# Fitting a nanobody to a charged patch of helices and loops

A site that mixes acids, bases and greasy side chains poses an awkward problem: a binder has to cover the nonpolar parts without stranding a charge away from water. The target here, a pyridoxamine 5'-phosphate oxidase N-terminal domain-containing protein, offered such a site, with lysines on one helix, acidic and hydrophobic residues on another, and loops alongside.

Target sequence: MGIKLTKSDITFIKQLPIGRLATATEDCEPIVRPVWPVFDGVYVYIASDPDTPKLEQIESNPQVSIVFDDYDPNNWSNIKGVRIQGEAELLWNGEEYRYAHDLLKEKYPEYRTEEGGWKEGDLPIIKITPTFVNRWSSGSSWKK

Starting nanobody, 112 residues: EVQLVESGGGLVQAGGSLRLSCVASGITSKLRSLAWYRQPPGNERDWVATIAFSSPMYADSVKGRFTVSRDNAKNTLYLQMNSLEPEDTATYYCWDIIKDIWGQGTLVTVSS

Folding the sequences together gives this model.
């Protein structure tokens, strides 16, 4: 069920505004795009517009991967990344939806605006349950 | 503004039990995603348990012996530790994952 993410992994992911979510079509074609994820230490939550291809992809193939990276092109000795693989599901309403919605609004001020906000049920929240974590930094693996 | 205070540590014989508490205080305190970590003497902090929206998660070394729970009315996170072993000796910390706030820790010593 859950996997071991270190405090260092959690802190790194929480501080990053953008992750890159990979999904696969029914025919296993990989597709990747930037997303705005929040991580509560157990699950990753991502809001999505309701009629995008990634939702159909997740419904047909729940296996996903999301990568978080912090690469400083002016200092290559200061680069880090974390890849989370997991299973995605869609939340449309309910207690977990409202919990995730609150977390997303807390992390992203844009979601609290008239233009960026939404009501429960207007769009789904993608929930990712991590099943595997890989990490790297400047030529060495992260300590656990 | 938000503070976490652990308590309940102490000296206990192997096989015994302790219940740790982590009380949250502050203007906008919410217990949404919380974790217990422990730091054995001379070592780094190790993850013990996490409680978020769904069922708690536990490190393999404590599964079946430790139980995490919370009382939102009291803004308190609990760690019930049973069947304690000498390797459980550590300073135990609670961590508010979302706010990135740690308590000061409470020492647990398990003697053989």

All structures and binding outcomes here were computer predictions, and none was measured in an experiment. At each step, a script chose edits to the best design so far, called the parent. Residues are numbered sequentially along each chain, not by an antibody scheme.

Step 1. R32L+S54K+K99R changed all three of the binder's CDR loops. Arg32 in CDR1 had rested on target Tyr99 and Leu103 and, like Lys99 in CDR3, formed a salt bridge with target Glu106. Ser54 in CDR2 had hydrogen-bonded to target Tyr43. Predicted binding under these edits improved, and the variant became the parent. Leu32 lay against target Tyr99, Leu103 and Glu106, Arg99 kept the bridge, and Lys54 paired with target Glu95. Binder Ser55 took over the bond to target Tyr43, while contacts from Thr50 to target Val42 and Ile97 to target Lys14 disappeared. A nonpolar residue between two positive charges plausibly suited this helix, though no edit could be credited alone.

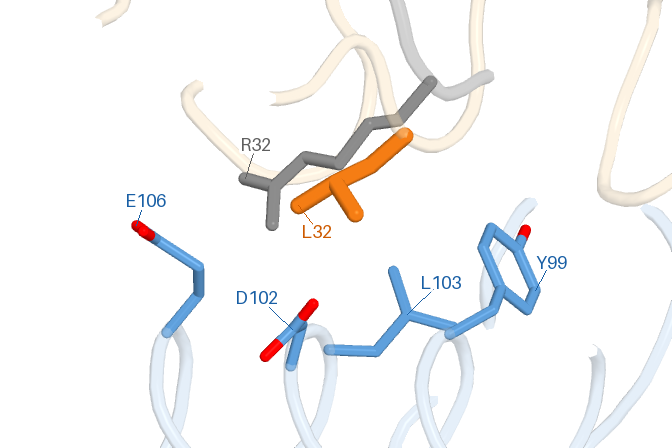
R32L beside target Tyr99, Asp102, Leu103 and Glu106, with the old side chain gray, the new one orange and target residues blue. In every panel, a dashed line is a polar contact in that particular model; the description keeps to bonds found in a majority of the models.

Step 2. L32I+S55Q+I98V altered Leu32 on the target's acidic helix, Ser55 at target Tyr43, and Ile98 in CDR3, which had touched target Asp40, Leu103 and Glu106. With these in place, the modelled binder appeared to underperform the parent, which was kept. Ile32 and Val98 both fell short of target Glu106, Val98 traded target Asp40 for Val38, and Gln55 touched the tyrosine without a hydrogen bond. Several small losses of fit may have added up.

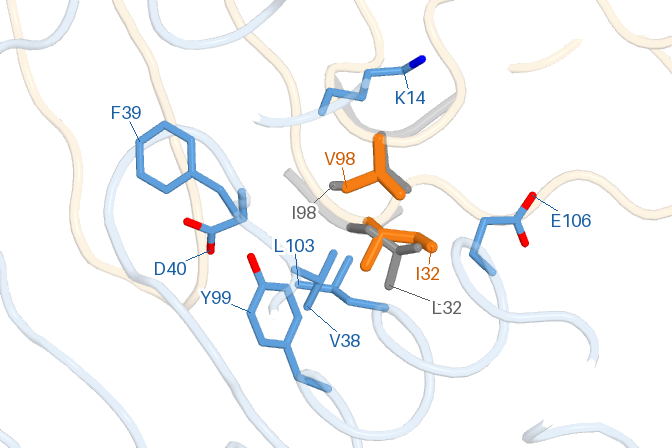
I98V and L32I near target Val38, Asp40, Tyr99, Leu103 and Glu106.

Step 3. K30N+R99V+D100N replaced Lys30 in CDR1 and Arg99 and Asp100 in CDR3, which had formed salt bridges with target Asp102, Glu106 and Lys14, respectively. In the computational screen, the trio was predicted to weaken binding greatly and was dropped. The binder could no longer be placed reliably. Removing three charge pairs at once was the likely cause, with each one's share unknown.

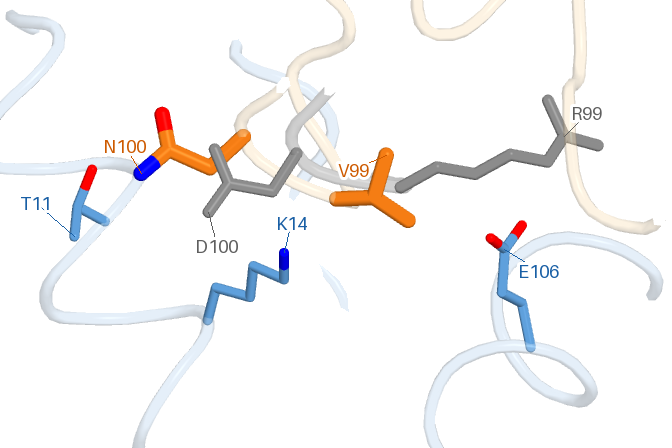
R99V and D100N with target Thr11, Lys14 and Glu106.

Step 4. K54R+I98L+R99Q changed the binder's partners for target Glu95 and Glu106, along with the isoleucine on target Asp40, Leu103 and Glu106. Computed binding under this set was severely impaired, so the parent stayed. No trustworthy arrangement emerged to show new contacts. Neutral glutamine cannot form a salt bridge, which made R99Q a suspect, but the two changes of shape could also have mattered.

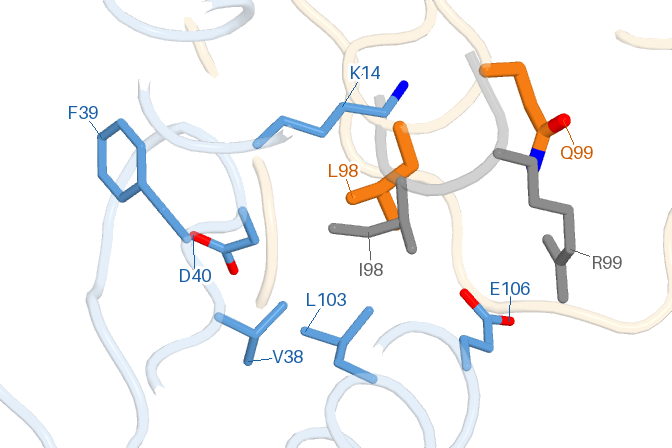
I98L and R99Q near target Asp40, Leu103 and Glu106.

Step 5. I97E edited a single CDR3 residue that had leaned on target Asp40. With glutamate there, the modelled binder appeared to fall far behind the parent and was discarded. Its position on the target was uncertain, but chemistry suggested a reason: the edit exchanged a nonpolar contact for a negative charge next to another acid.

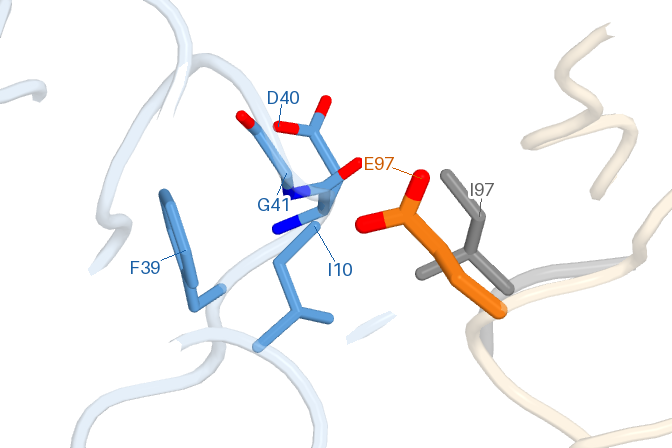
I97E among target Ile10, Phe39, Asp40 and Gly41.

Step 6. F53S+K54P+R99K replaced Phe53 in CDR2, which had lain across target Glu95, Glu96 and Tyr99, and the residues bridging to target Glu95 and Glu106. The combination was predicted to weaken binding sharply and was not kept. It gave no dependable complex. Since Lys99 had made its salt bridge in the starting design, suspicion fell on CDR2, where serine removed a broad ring and proline removed a charge while restricting the backbone.

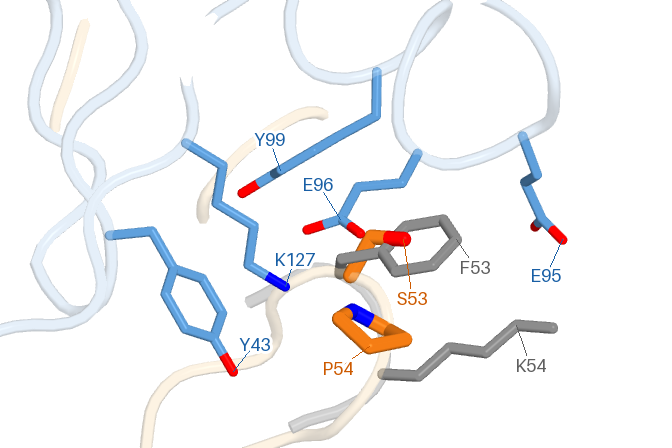
F53S and K54P beside target Tyr43, Glu95, Glu96 and Tyr99.

Step 7. K54Y+I98H+R99N swapped Lys54 and Arg99, paired with target Glu95 and Glu106, and Ile98, seated against target Leu103 and its neighbors. Predicted binding under these edits was heavily impaired, and the parent remained. The model settled on no convincing placement. Losing two positive charges opposite an acidic helix could explain this, as could putting polar histidine on a greasy spot.

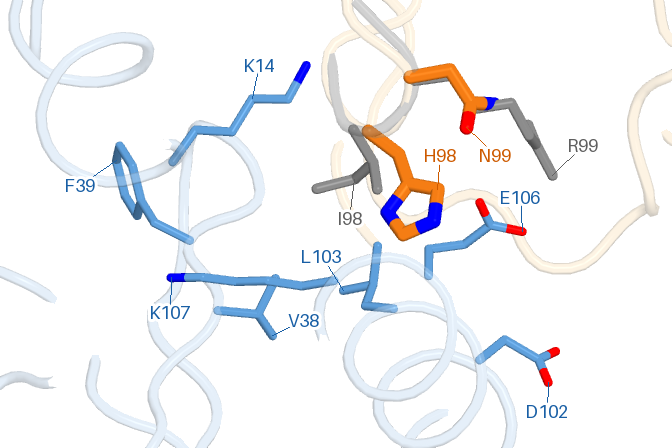
I98H and R99N, overlaid on the parent's pose, near target Leu103, Glu106 and Lys107.

Step 8. K30R+F53N changed the lysine paired with target Asp102 and the ring covering target Glu95, Glu96 and Tyr99. With both in place, the binder appeared in the prediction to do far worse than the parent and was set aside. New contacts could not be read with confidence. Arginine preserved the charge, so trading the ring for a small amide seemed the likelier cause.

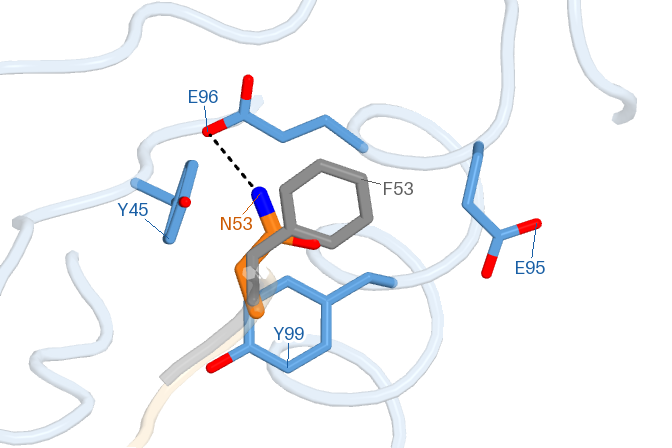
F53N with target Tyr45, Glu95, Glu96 and Tyr99.

Step 9. S33N+I98Y+D100E enlarged three binder side chains. Ser33 in CDR1 had hydrogen-bonded to the backbone of target Asp40, Ile98 had touched that same residue and the acidic helix, and Asp100 had paired with target Lys14. The screen predicted much weaker binding, and the edits were dropped. Crowding around target Asp40 was a reasonable guess, though there was no reliable structure to check it against.

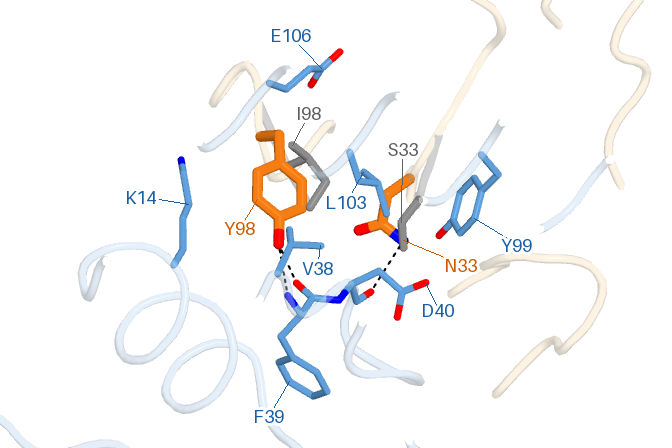
I98Y and S33N around target Val38, Phe39, Asp40 and Leu103.

Step 10. F53P+W95I replaced two aromatics, Phe53 on the target's acidic helix and Trp95 in CDR3, which had pressed against target Lys7 and Ile10. Computed binding under the pair was badly impaired, leaving the parent unchanged. The variant found no well-defined position, perhaps because it had given up broad packing surfaces on two different helices.

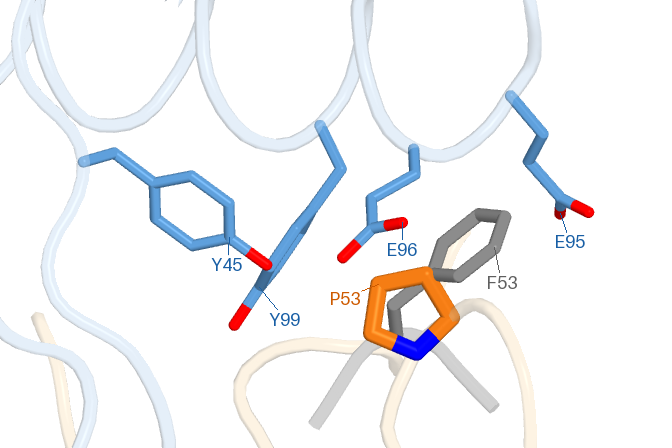
F53P next to target Tyr45, Glu95, Glu96 and Tyr99.

Step 11. K30R+K54T edited the binder lysines paired with target Asp102 and Glu95. With these in place, the modelled binder appeared to match the parent, which was retained. Thr54 made no lasting contact, but Arg30 reached both acids and lay on target Tyr99, while coming close to the like charge of target Arg98. Its longer reach may have offset the lost lysine. This also pointed to F53N as the main trouble in step 8.

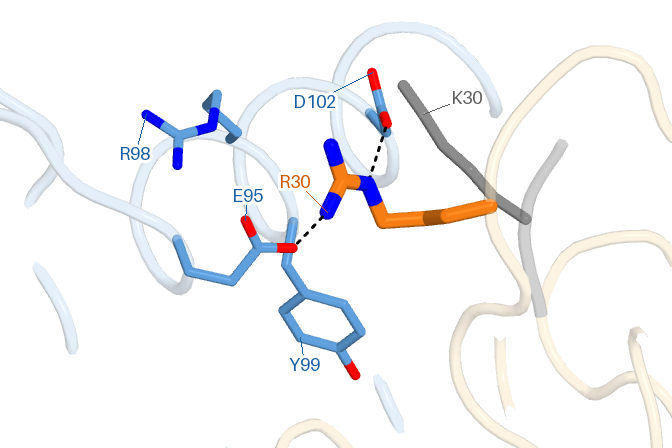
K30R among target Glu95, Arg98, Tyr99 and Asp102.

Step 12. K30Y put an aromatic ring in place of the lysine bridging to target Asp102. The edit was predicted to weaken binding and was not carried forward. Tyr30 only grazed that aspartate, suggesting that positive charge served this position better than bulk.

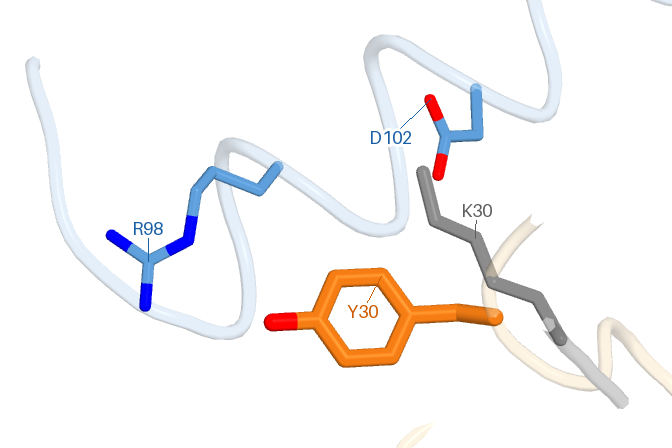
K30Y beside target Arg98 and Asp102.

Step 13. S55T added a methyl group to the CDR2 serine that had touched and hydrogen-bonded to target Tyr43. Predicted binding under this edit improved, making it the new parent. Thr55 kept both interactions. Elsewhere, target Lys4 gained packing from binder Met57, a hydrogen bond from the Tyr58 backbone and a salt bridge from Asp60. Branched threonine may have steadied the loop while preserving its hydroxyl.

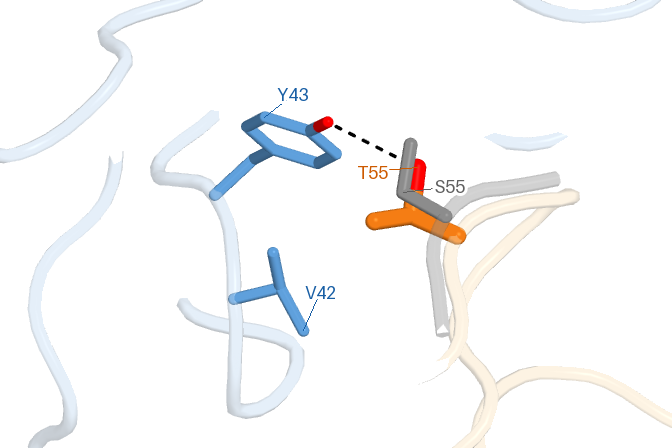
S55T with target Val42 and Tyr43.

Step 14. P56K+M57L changed two CDR2 neighbors: Pro56 had made no consistent contact, and Met57 had rested on target Lys4 and Val42. With the pair in place, the modelled binder appeared to outbind the parent and replaced it. Lys56 likewise had no stable partner, and Leu57 kept only target Val42. Binder Leu32 and Ile98 picked up packing on target Asp102 and Asp40, respectively. Target Lys4 lost its bond to binder Tyr58 but also its closeness to the like charge of binder Lys63. These scattered shifts did not clearly explain the gain.

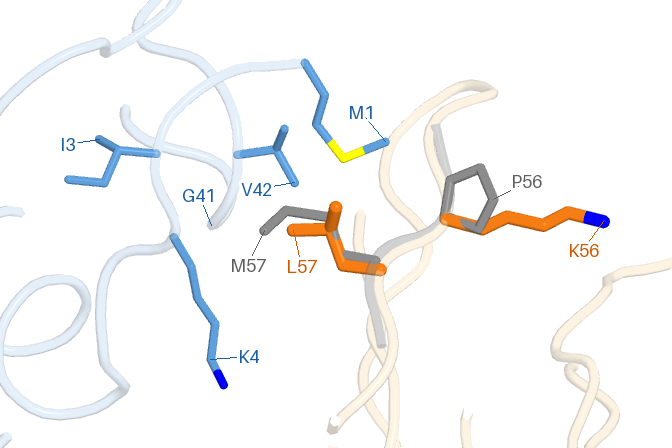
M57L and P56K near target Lys4, Gly41 and Val42.

Step 15. F53T changed only the ring lying over target Glu95, Glu96 and Tyr99. In the screen, it was predicted to weaken binding greatly, and the parent stood. Thr53 reached only the tyrosine, and binder Asp100 lost its packing on target Lys14. Threonine was probably too small to span the patch, consistent with the losses in variants carrying serine, asparagine or proline here.

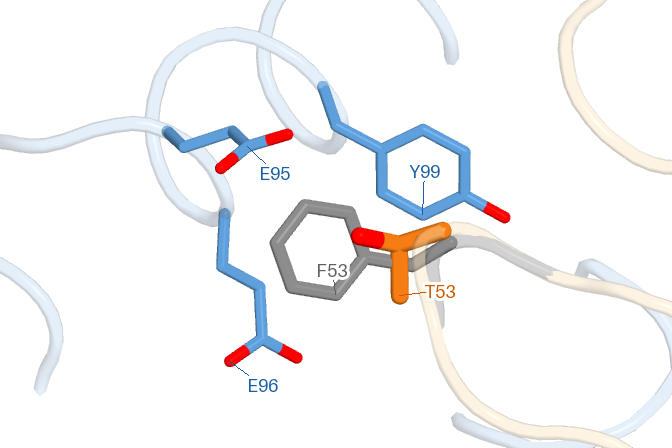
F53T against target Glu95, Glu96 and Tyr99.

The best design came from step 14 and carried R32L+S54K+S55T+P56K+M57L+K99R. It was predicted to bind far better than the start, with moderate confidence in the modelled interface.

Final sequence: EVQLVESGGGLVQAGGSLRLSCVASGITSKLLSLAWYRQPPGNERDWVATIAFKTKLYADSVKGRFTVSRDNAKNTLYLQMNSLEPEDTATYYCWDIIRDIWGQGTLVTVSS

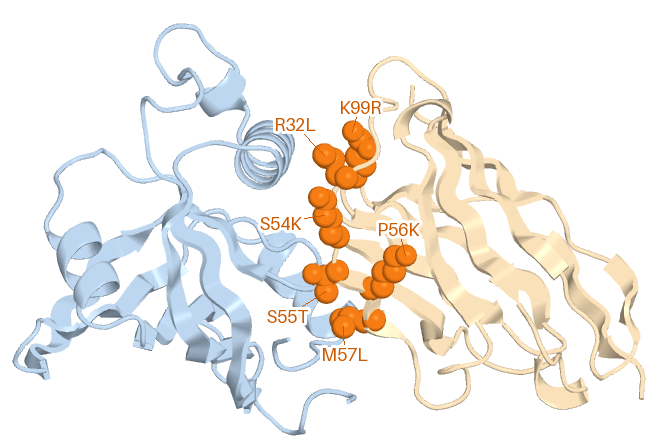
The final complex, with the target pale blue, the binder pale orange and side chains that differ from the start as orange spheres.

Against the target's acidic helix, the predictions favored nonpolar packing from binder Leu32, Phe53 and Ile98, with the clearest evidence for the ring at 53. They also favored positive charges at binder positions 30, 54 and 99, facing target Asp102, Glu95 and Glu106, although arginine at 30 seemed able to cover for 54. Small hydroxyl residues suited 33 and 55, bonding to the target's Asp40 backbone and Tyr43, with threonine preferred at 55. Binder Leu57 covered target Val42, while Trp95 and the untested framework residues Tyr37 and Trp102 met target Lys7. The predictions argued against shrinking binder Phe53, placing an acid at 97 or removing the charge at 30. Less certainly, because those edits came in groups, they disfavored neutralizing 99 or replacing Ile98.